# Nanobody mutations against glutaredoxin 1

The target was glutaredoxin 1 from Alphaproteobacteria: MYDIYTRPNCVWCVRAKDLLSRKGIKFNDLDITNDDLRNDLKSKAPGIKTIPQIFMNGKRIGDYNDLVEHLKITNKI

The starting nanobody, numbered sequentially along its chain, was: DVQLQESGGGSVQAGGSLTLSCTASGLIVKDYLMGWYRQAPGKERELIATIIDDEFTNYKDSVQGRFIITRDNTGDNTKSTVTLQMNRLKPEDTAVYYCNTQKYSTGRETWGQGTRVTVSS

Predicted starting complex, target first:
Amino acid sequence: MYDIYTRPNCVWCVRAKDLLSRKGIKFNDLDITNDDLRNDLKSKAPGIKTIPQIFMNGKRIGDYNDLVEHLKITNKI
Amino acid sequence: DVQLQESGGGSVQAGGSLTLSCTASGLIVKDYLMGWYRQAPGKERELIATIIDDEFTNYKDSVQGRFIITRDNTGDNTKSTVTLQMNRLKPEDTAVYYCNTQKYSTGRETWGQGTRVTVSS
């Protein structure tokens, strides 16, 4: 299960969600304008400097560039 | 109306560095994201770097580690200067570079006129 931490009007977030959707991959969109979700992200990935942040089954994949590489490795793109 | 002014373009040898600057005015700084796009002749315009909430800096993978985006908002809530430090330039980086703003609430974009960067081998 993919969890993606996003914010509104984030071009990289839109690209990440479009990539997952086009491949038929289900995900939860976790909008960090909600303070509980922002704090949850900071707990899971302290010191991050990029958005979005993507997790698969609780393991951090990384940002958009890392997601692209992850999907290439798993033969999903 | 939002006004954008880019500067810093020019010609440089491969391996060199350039710093692009973009000053945005006519905006409330906290309400806008800013970024850089580029367009090489005959290619589509591509997103290369953004700075969001003065917190998140994202880069296209082909420039990551070579380009650094920073933003200076000190002193004036209605004016913001964003810079793109471009290091270890390659001929493939030759393009017109565009500054872009996008209002967070609406997604409305404003584009600069562009500044040309030429990297010769």

All structures and effects described here were computed by prediction, and none was measured.

## Trial 1: p.Leu33His + p.Thr50Phe + p.Tyr104Ser

In the starting binder, Leu33 of CDR1 grazed target Asn9, while Thr50 of CDR2 lay against target Trp12 and hydrogen-bonded to it. Tyr104 of CDR3 rested on target Arg7 and bonded through its backbone to Asn9. With all three replaced, predicted binding was far weaker, and the starting design remained the running best. No reliable complex emerged. Phenylalanine cannot keep the threonine's hydrogen bond and serine offers little packing surface, but the mutations could not be judged separately.

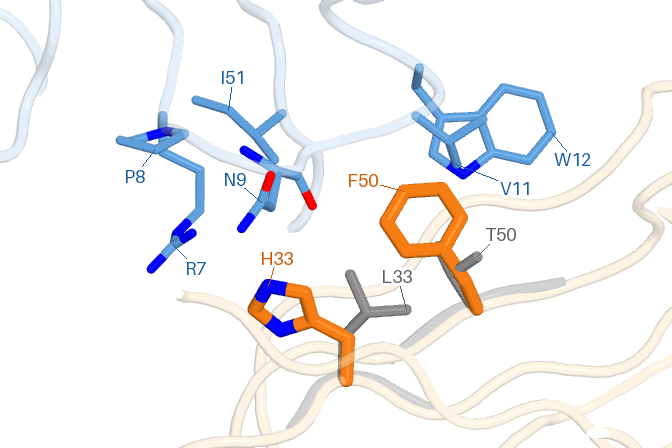
Binder p.Thr50Phe and p.Leu33His laid onto the earlier pose near target Asn9, Val11 and Trp12, with old side chains gray, new ones orange and target residues blue. Dashes in these pictures mark polar contacts in a single prediction; the text goes by what most predictions agree on, which may be fewer bonds.

## Trial 2: p.Asp54Glu

Binder Asp54, in CDR2, had no lasting contact with the target. Lengthening it was predicted to be about neutral, and the mutation was not kept. Glu54 found no partner either. Elsewhere, binder Asp53 gained a salt bridge to target Arg38 and binder Gln64 lost its hydrogen bond to target Asn65, among other shifts that brought no net benefit.

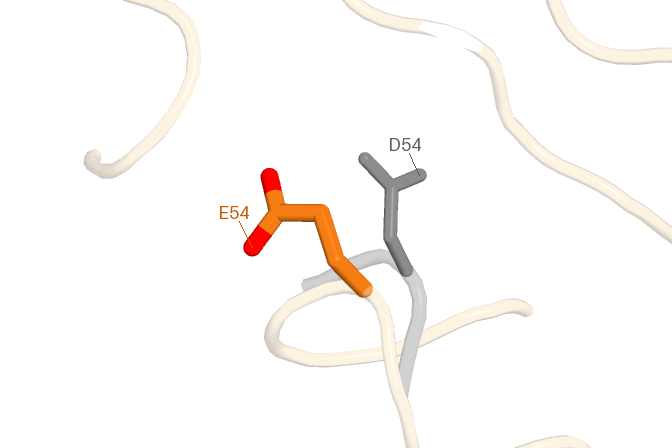
Binder p.Asp54Glu, with no target residue close enough to be drawn.

## Trial 3: p.Thr57Ser + p.Tyr104Arg

Binder Thr57, in CDR2, shared a backbone-to-backbone hydrogen bond with target Lys49, and binder Tyr104 contacted target Arg7 and Asn9. The double mutant ranked far lower and was discarded. It could not be placed on the target with confidence. Repulsion between the new arginine and target Arg7 was a plausible cause, although the serine's share was unknown.

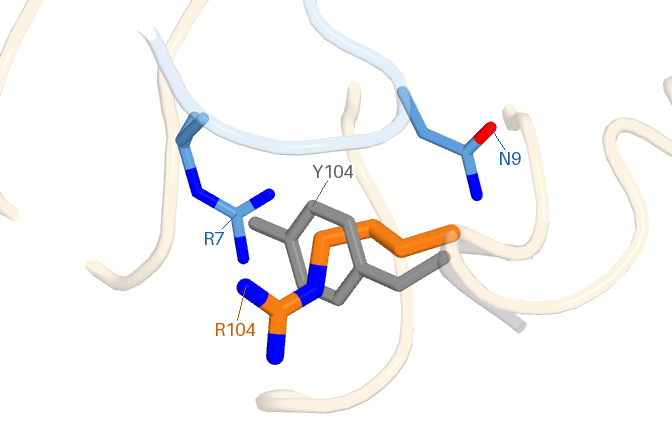
Binder p.Tyr104Arg laid onto the earlier pose beside target Arg7 and Asn9.

## Trial 4: p.Tyr104Phe

This mutation removed only the hydroxyl from the binder ring that lay against target Arg7. Predicted affinity increased, and the variant became the running best. Phe104 preserved both the packing on Arg7 and the backbone bond to target Asn9, suggesting that the hydroxyl was dispensable.

Other binder residues adjusted: Leu33 settled against target Cys10, Asp53 paired with Arg38, Ile52 left Arg7, and Asp61 replaced Gln64 as the partner of Asn65. Which shift, if any, produced the gain was unclear.

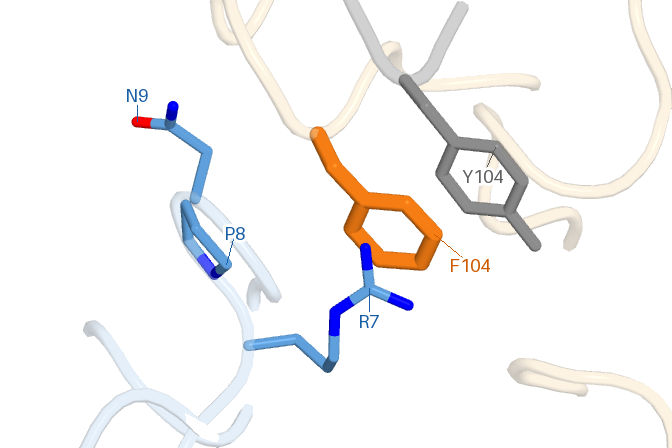
Binder p.Tyr104Phe beside target Arg7, Pro8 and Asn9.

## Trial 5: p.Asn58Asp

Binder Asn58, in CDR2, sat against target Trp12 and Thr50 and hydrogen-bonded to the backbone of target Ile51. Exchanging its amide for a carboxylate was predicted to impair binding severely, so Asn58 stayed. The variant had no dependable binding pose. Aspartate has nearly the same shape, but it cannot donate a side-chain hydrogen bond, and its charge is costly to bury. Either difference could have mattered.

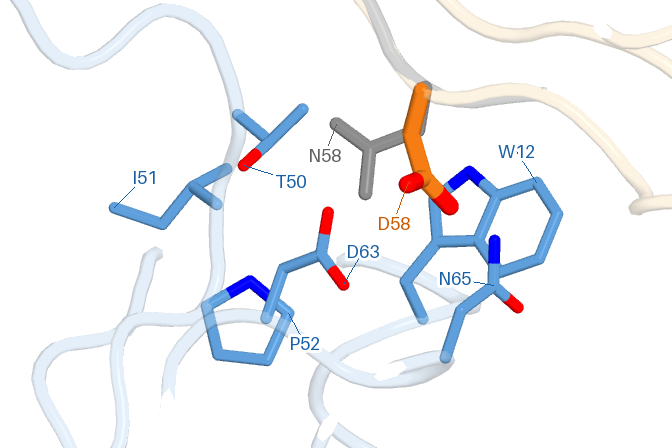
Binder p.Asn58Asp laid onto the earlier pose near target Trp12, Thr50, Ile51 and Asp63.

## Trial 6: p.Phe56Trp + p.Ser105His

Binder Phe56, in CDR2, nestled among the target loop residues Ile32, Ile48, Lys49, Thr50 and Ile51. Binder Ser105, in CDR3, only brushed target Asn9. Together the mutations were predicted to be very harmful, and neither was retained. Trp56 lost touch with Ile48, binder Asp53 lost its salt bridge to target Arg38, and His105 still only skimmed Asn9. The larger indole may have fitted the pocket poorly, though it was not tested alone.

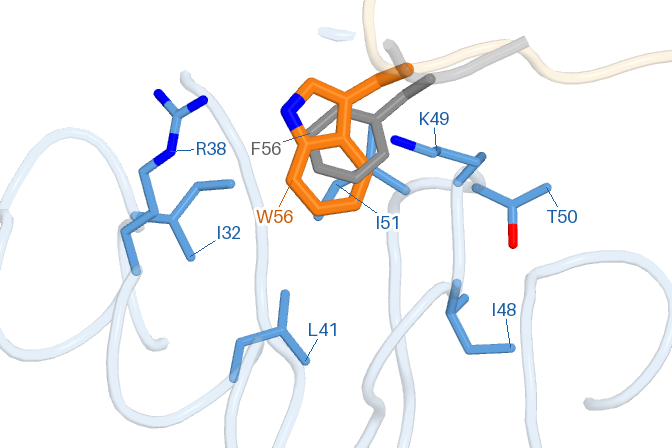
Binder p.Phe56Trp among target Ile32, Ile48, Lys49, Thr50 and Ile51.

## Trial 7: p.Leu33Ala

In the running best, binder Leu33 leaned on target Cys10. Trimming it to alanine was predicted to be harmless but no help, and leucine was retained. Ala33 made no persistent contact, and several polar links elsewhere disappeared, including a salt bridge from binder Glu55 to target Lys42. The leucine's packing apparently contributed little.

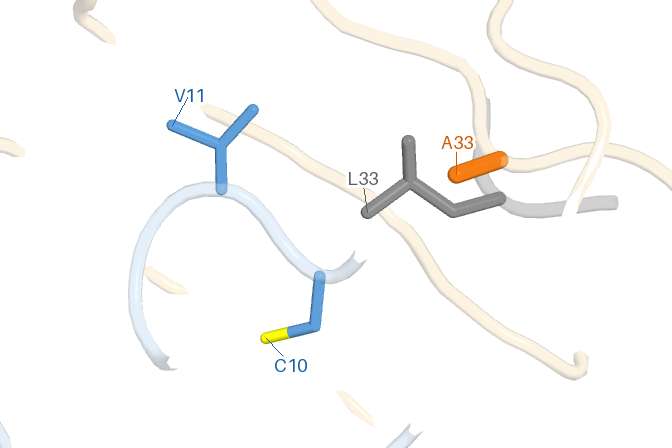
Binder p.Leu33Ala near target Cys10 and Val11.

## Trial 8: p.Asn58Leu

Here a nonpolar side chain replaced the binder amide that contacted target Trp12, Thr50 and the Ile51 backbone. Predicted binding was weaker, and the running best stood. The nanobody adopted a different pose, with Leu58 against target Arg7, Asn9 and Cys10. Since neither aspartate nor leucine can donate a side-chain hydrogen bond, the link to Ile51 probably helped fix the original orientation.

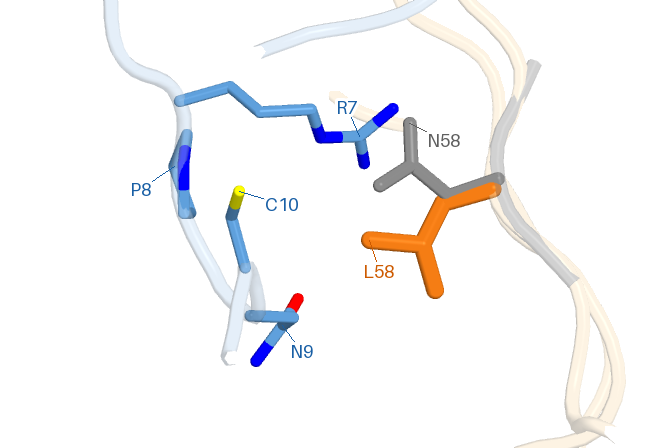
Binder p.Asn58Leu near target Arg7, Pro8, Asn9 and Cys10, with the old binder laid onto the new pose.

## Trial 9: p.Leu33Asp

Binder Leu33, which touched target Cys10, was exchanged for an acidic residue. This was predicted to improve binding, and the variant took over as the running best. Asp33 formed a salt bridge with target Arg7, while binder Asp61 and Gln102 lost hydrogen bonds to target Asn65 and Asn9, respectively. Because alanine had made no difference here, the benefit probably came from the charge pairing rather than from removing leucine.

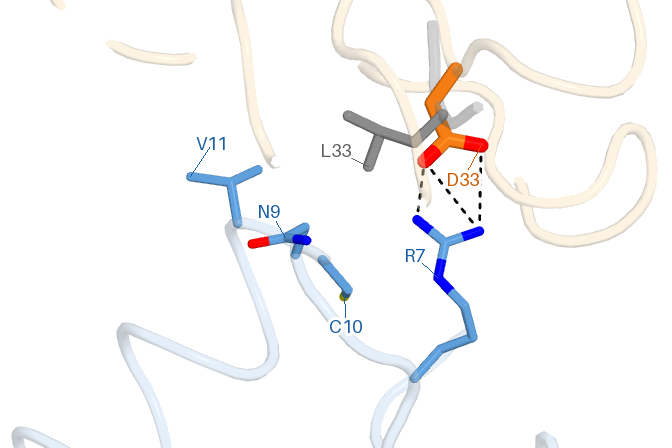
Binder p.Leu33Asp near target Arg7, Asn9, Cys10 and Val11.

## Trial 10: p.Thr106Arg

Binder Thr106, in CDR3, made only glancing contact with target Asn9. With arginine in its place, predicted affinity decreased, and the mutation was dropped. Arg106 was just as marginally engaged, so the contacts did not explain the loss.

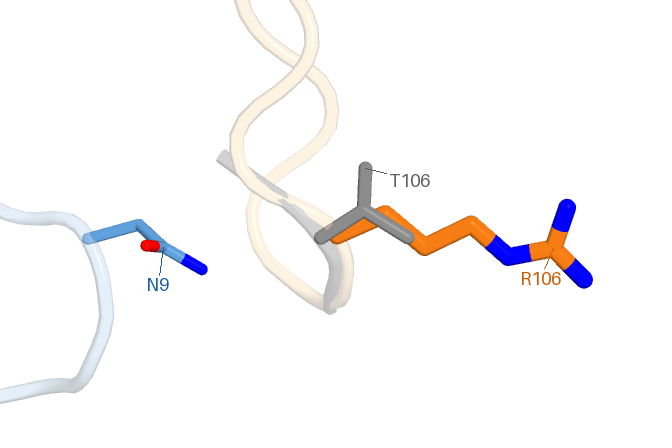
Binder p.Thr106Arg near target Asn9.

## Trial 11: p.Thr57Ser + p.Phe104Trp

Binder Thr57 bonded to target Lys49 backbone to backbone, while binder Phe104 lay on target Arg7 and bonded to Asn9. The pair ranked higher, and both mutations entered the running best. Ser57 kept the main-chain bond, which needs no particular side chain. Trp104 preserved the earlier contacts and also reached target Pro8 and Thr33.

The broader ring may have helped, but credit could not be divided between the mutations. The tolerance of Ser57 here did point to Arg104 as the likelier problem in trial 3.

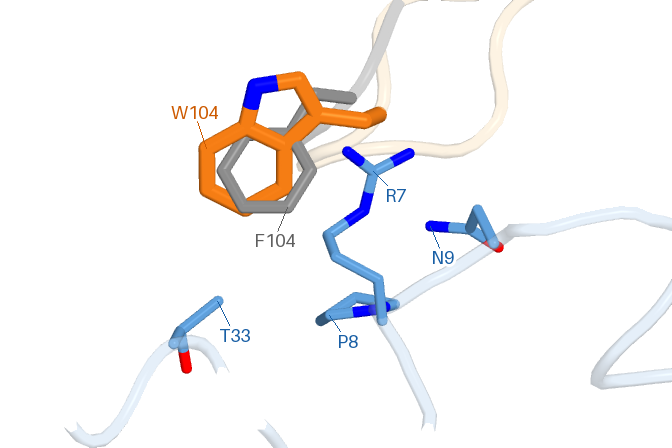
Binder p.Phe104Trp beside target Arg7, Pro8, Asn9 and Thr33.

## Trial 12: p.Phe56Leu

Binder Phe56 occupied the pocket formed by target Ile32 and the stretch from Ile48 to Ile51. Predicted binding was much weaker with leucine, and phenylalanine stayed. No trustworthy pose was found. Leucine is hydrophobic too, but smaller and not flat. Taken with the tryptophan variant, this suggested a pocket selective for size and shape.

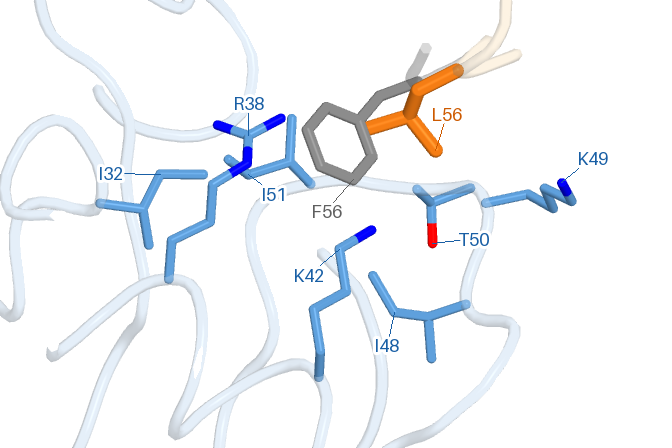
Binder p.Phe56Leu laid onto the earlier pose among target Ile32, Ile48, Lys49, Thr50 and Ile51.

## Trial 13: p.Trp104Tyr

Binder Trp104 covered target Arg7, Pro8 and Thr33 and made a backbone bond to Asn9. Restoring the original tyrosine was predicted to be harmful, so tryptophan was kept. Tyr104 contacted the very same residues, leaving no missing partner to explain the result. The indole may have packed more extensively, or the tyrosine hydroxyl may have been unfavorable, which would also fit the earlier preference for phenylalanine.

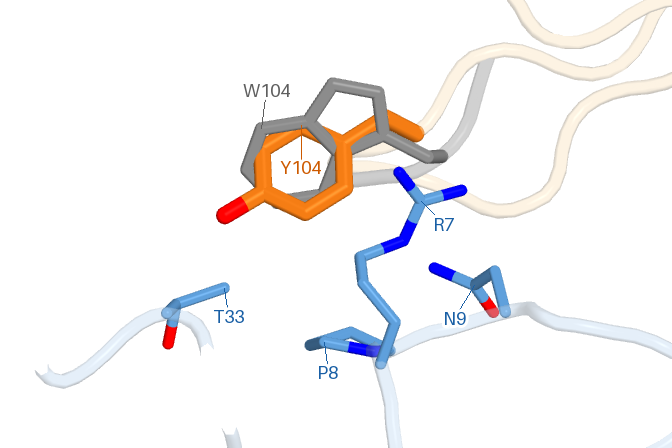
Binder p.Trp104Tyr beside target Arg7, Pro8, Asn9 and Thr33.

## Trial 14: p.Gly107Tyr

Binder Gly107, in CDR3, lay just within reach of target Asn9. The tyrosine variant ranked lower and was set aside. Tyr107 did pack against Asn9, so added contact alone was not enough. The loop may have depended on backbone angles or flexibility that glycine allows.

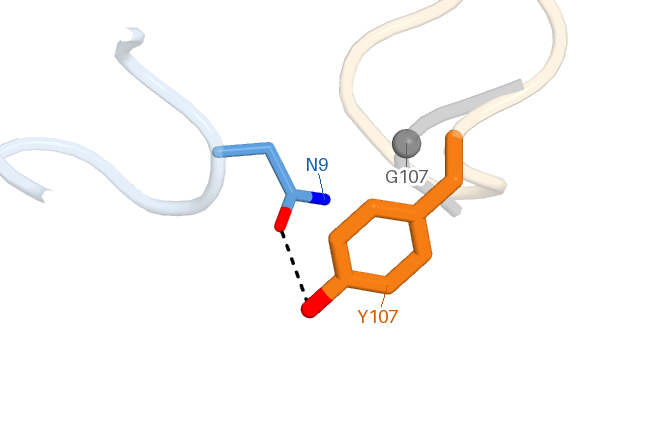
Binder p.Gly107Tyr beside target Asn9.

## Trial 15: p.Ile28Thr + p.Lys103His + p.Ser105His

Neither binder Ile28 in CDR1 nor Lys103 in CDR3 contacted the target consistently, and binder Ser105 only grazed target Asn9. Predicted binding was stronger with the three mutations, and all were carried forward. Thr28 remained out of contact, His103 lightly touched Asn9, and His105 made a backbone hydrogen bond to Asn9.

That bond, or the removal of a positive lysine, may have helped, but no mutation was isolated. The presence of His105 in this design made Trp56 the likelier source of harm in trial 6.

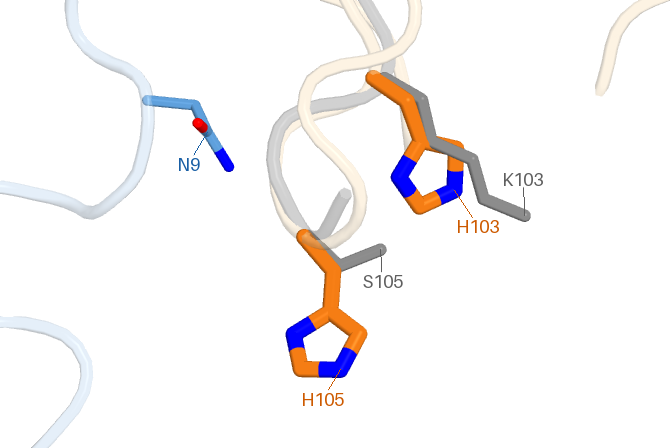
Binder p.Ser105His and p.Lys103His near target Asn9.

## Trial 16: p.Glu55Tyr

Binder Glu55, in CDR2, formed salt bridges with Arg38 and Lys42 on a target helix. Substituting tyrosine was predicted to impair binding greatly, and the running best was unchanged. The complex could no longer be modelled reliably. A bulky neutral ring was probably a poor substitute for a carboxylate facing these positive charges.

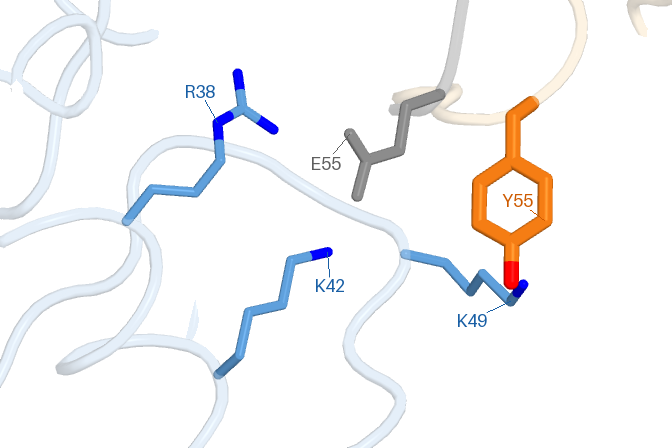
Binder p.Glu55Tyr laid onto the earlier pose near target Arg38, Lys42 and Lys49.

## Trial 17: p.Thr50Glu

Binder Thr50 both touched and hydrogen-bonded to target Trp12. Predicted affinity fell sharply with glutamate, which was not adopted. Glu50 still lay against Trp12, but the hydrogen bond was gone. Binder Leu47, Asn58 and Tyr59 also lost contacts with target Arg15, Thr50 and Asn65, respectively, although binder Ile52 reached Arg7 and binder Lys60 reached Trp12. A longer, charged side chain seemed to disturb a patch suited to a small polar one.

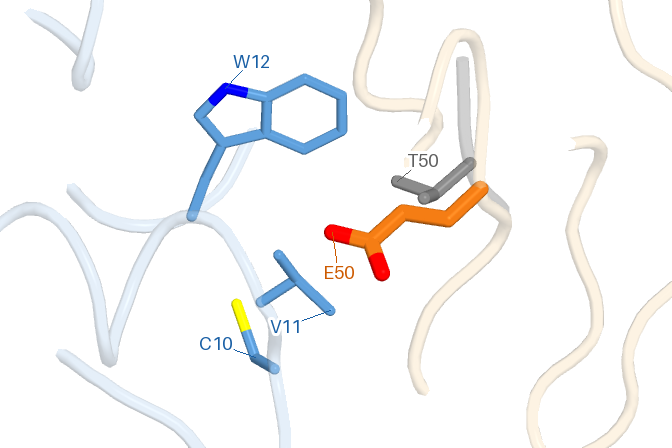
Binder p.Thr50Glu near target Cys10, Val11 and Trp12.

## Trial 18: p.Asp33Leu + p.Ser57Thr + p.Trp104Tyr

These mutations returned three binder positions to their starting residues. Asp33 had paired with target Arg7, Ser57 had bonded to the Lys49 backbone, and Trp104 had contacted Arg7, Pro8, Asn9 and Thr33. The variant ranked far lower and was rejected.

Thr57 kept its backbone bond, but Leu33 only skirted target Asn9, Cys10 and Val11, and the salt bridge was lost. Tyr104 no longer reached Pro8 or Thr33, and binder His105 lost its bond to Asn9. The decline agreed with the single mutations at positions 33 and 104.

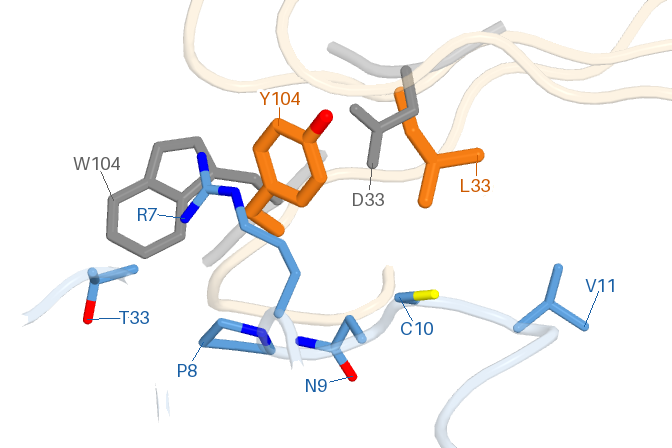
Binder p.Trp104Tyr and p.Asp33Leu near target Arg7, Pro8, Asn9, Cys10, Val11 and Thr33.

## The resulting design

The best design overall came from trial 15: DVQLQESGGGSVQAGGSLTLSCTASGLTVKDYDMGWYRQAPGKERELIATIIDDEFSNYKDSVQGRFIITRDNTGDNTKSTVTLQMNRLKPEDTAVYYCNTQHWHTGRETWGQGTRVTVSS

It differed from the start by p.Ile28Thr + p.Leu33Asp + p.Thr57Ser + p.Lys103His + p.Tyr104Trp + p.Ser105His. Its predicted binding was far stronger, and its interface was modelled with confidence.

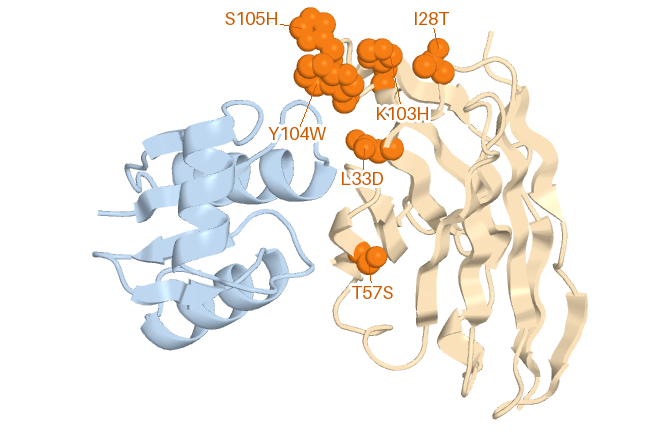
The whole final complex, with the target pale blue, the binder pale orange and the side chains that differ from the start shown as orange spheres.

## What the predictions favored for this target

CDR2 carried the core of the modelled interface. The predictions favored binder Phe56 in the pocket lined by target Ile32, Ile48 and Ile51, the amide of binder Asn58 at the target Ile51 backbone, and the small, polar binder Thr50 against target Trp12. Position 57 bonded through its backbone with either serine or threonine. Binder Leu47, Ile52 and Tyr59 supplied further contacts but were never varied.

Acidic residues were favored where they met a positive partner: binder Asp33 at target Arg7, and binder Glu55 at target Arg38 and Lys42, with the untested binder Asp53 bridging Arg7 and Arg38. In CDR3, the preference was for an aromatic residue at 104, with tryptophan in the best design, covering target Arg7, Pro8 and Thr33. The backbones of binder residues 104 and 105 held target Asn9.

The predictions argued against acids at binder positions 50 and 58 beside target Trp12, against giving up the amide at 58 or the charge at 55, and against resizing the side chain at 56. They also disfavored arginine at 106 and probably at 104, and a bulky ring in place of binder Gly107.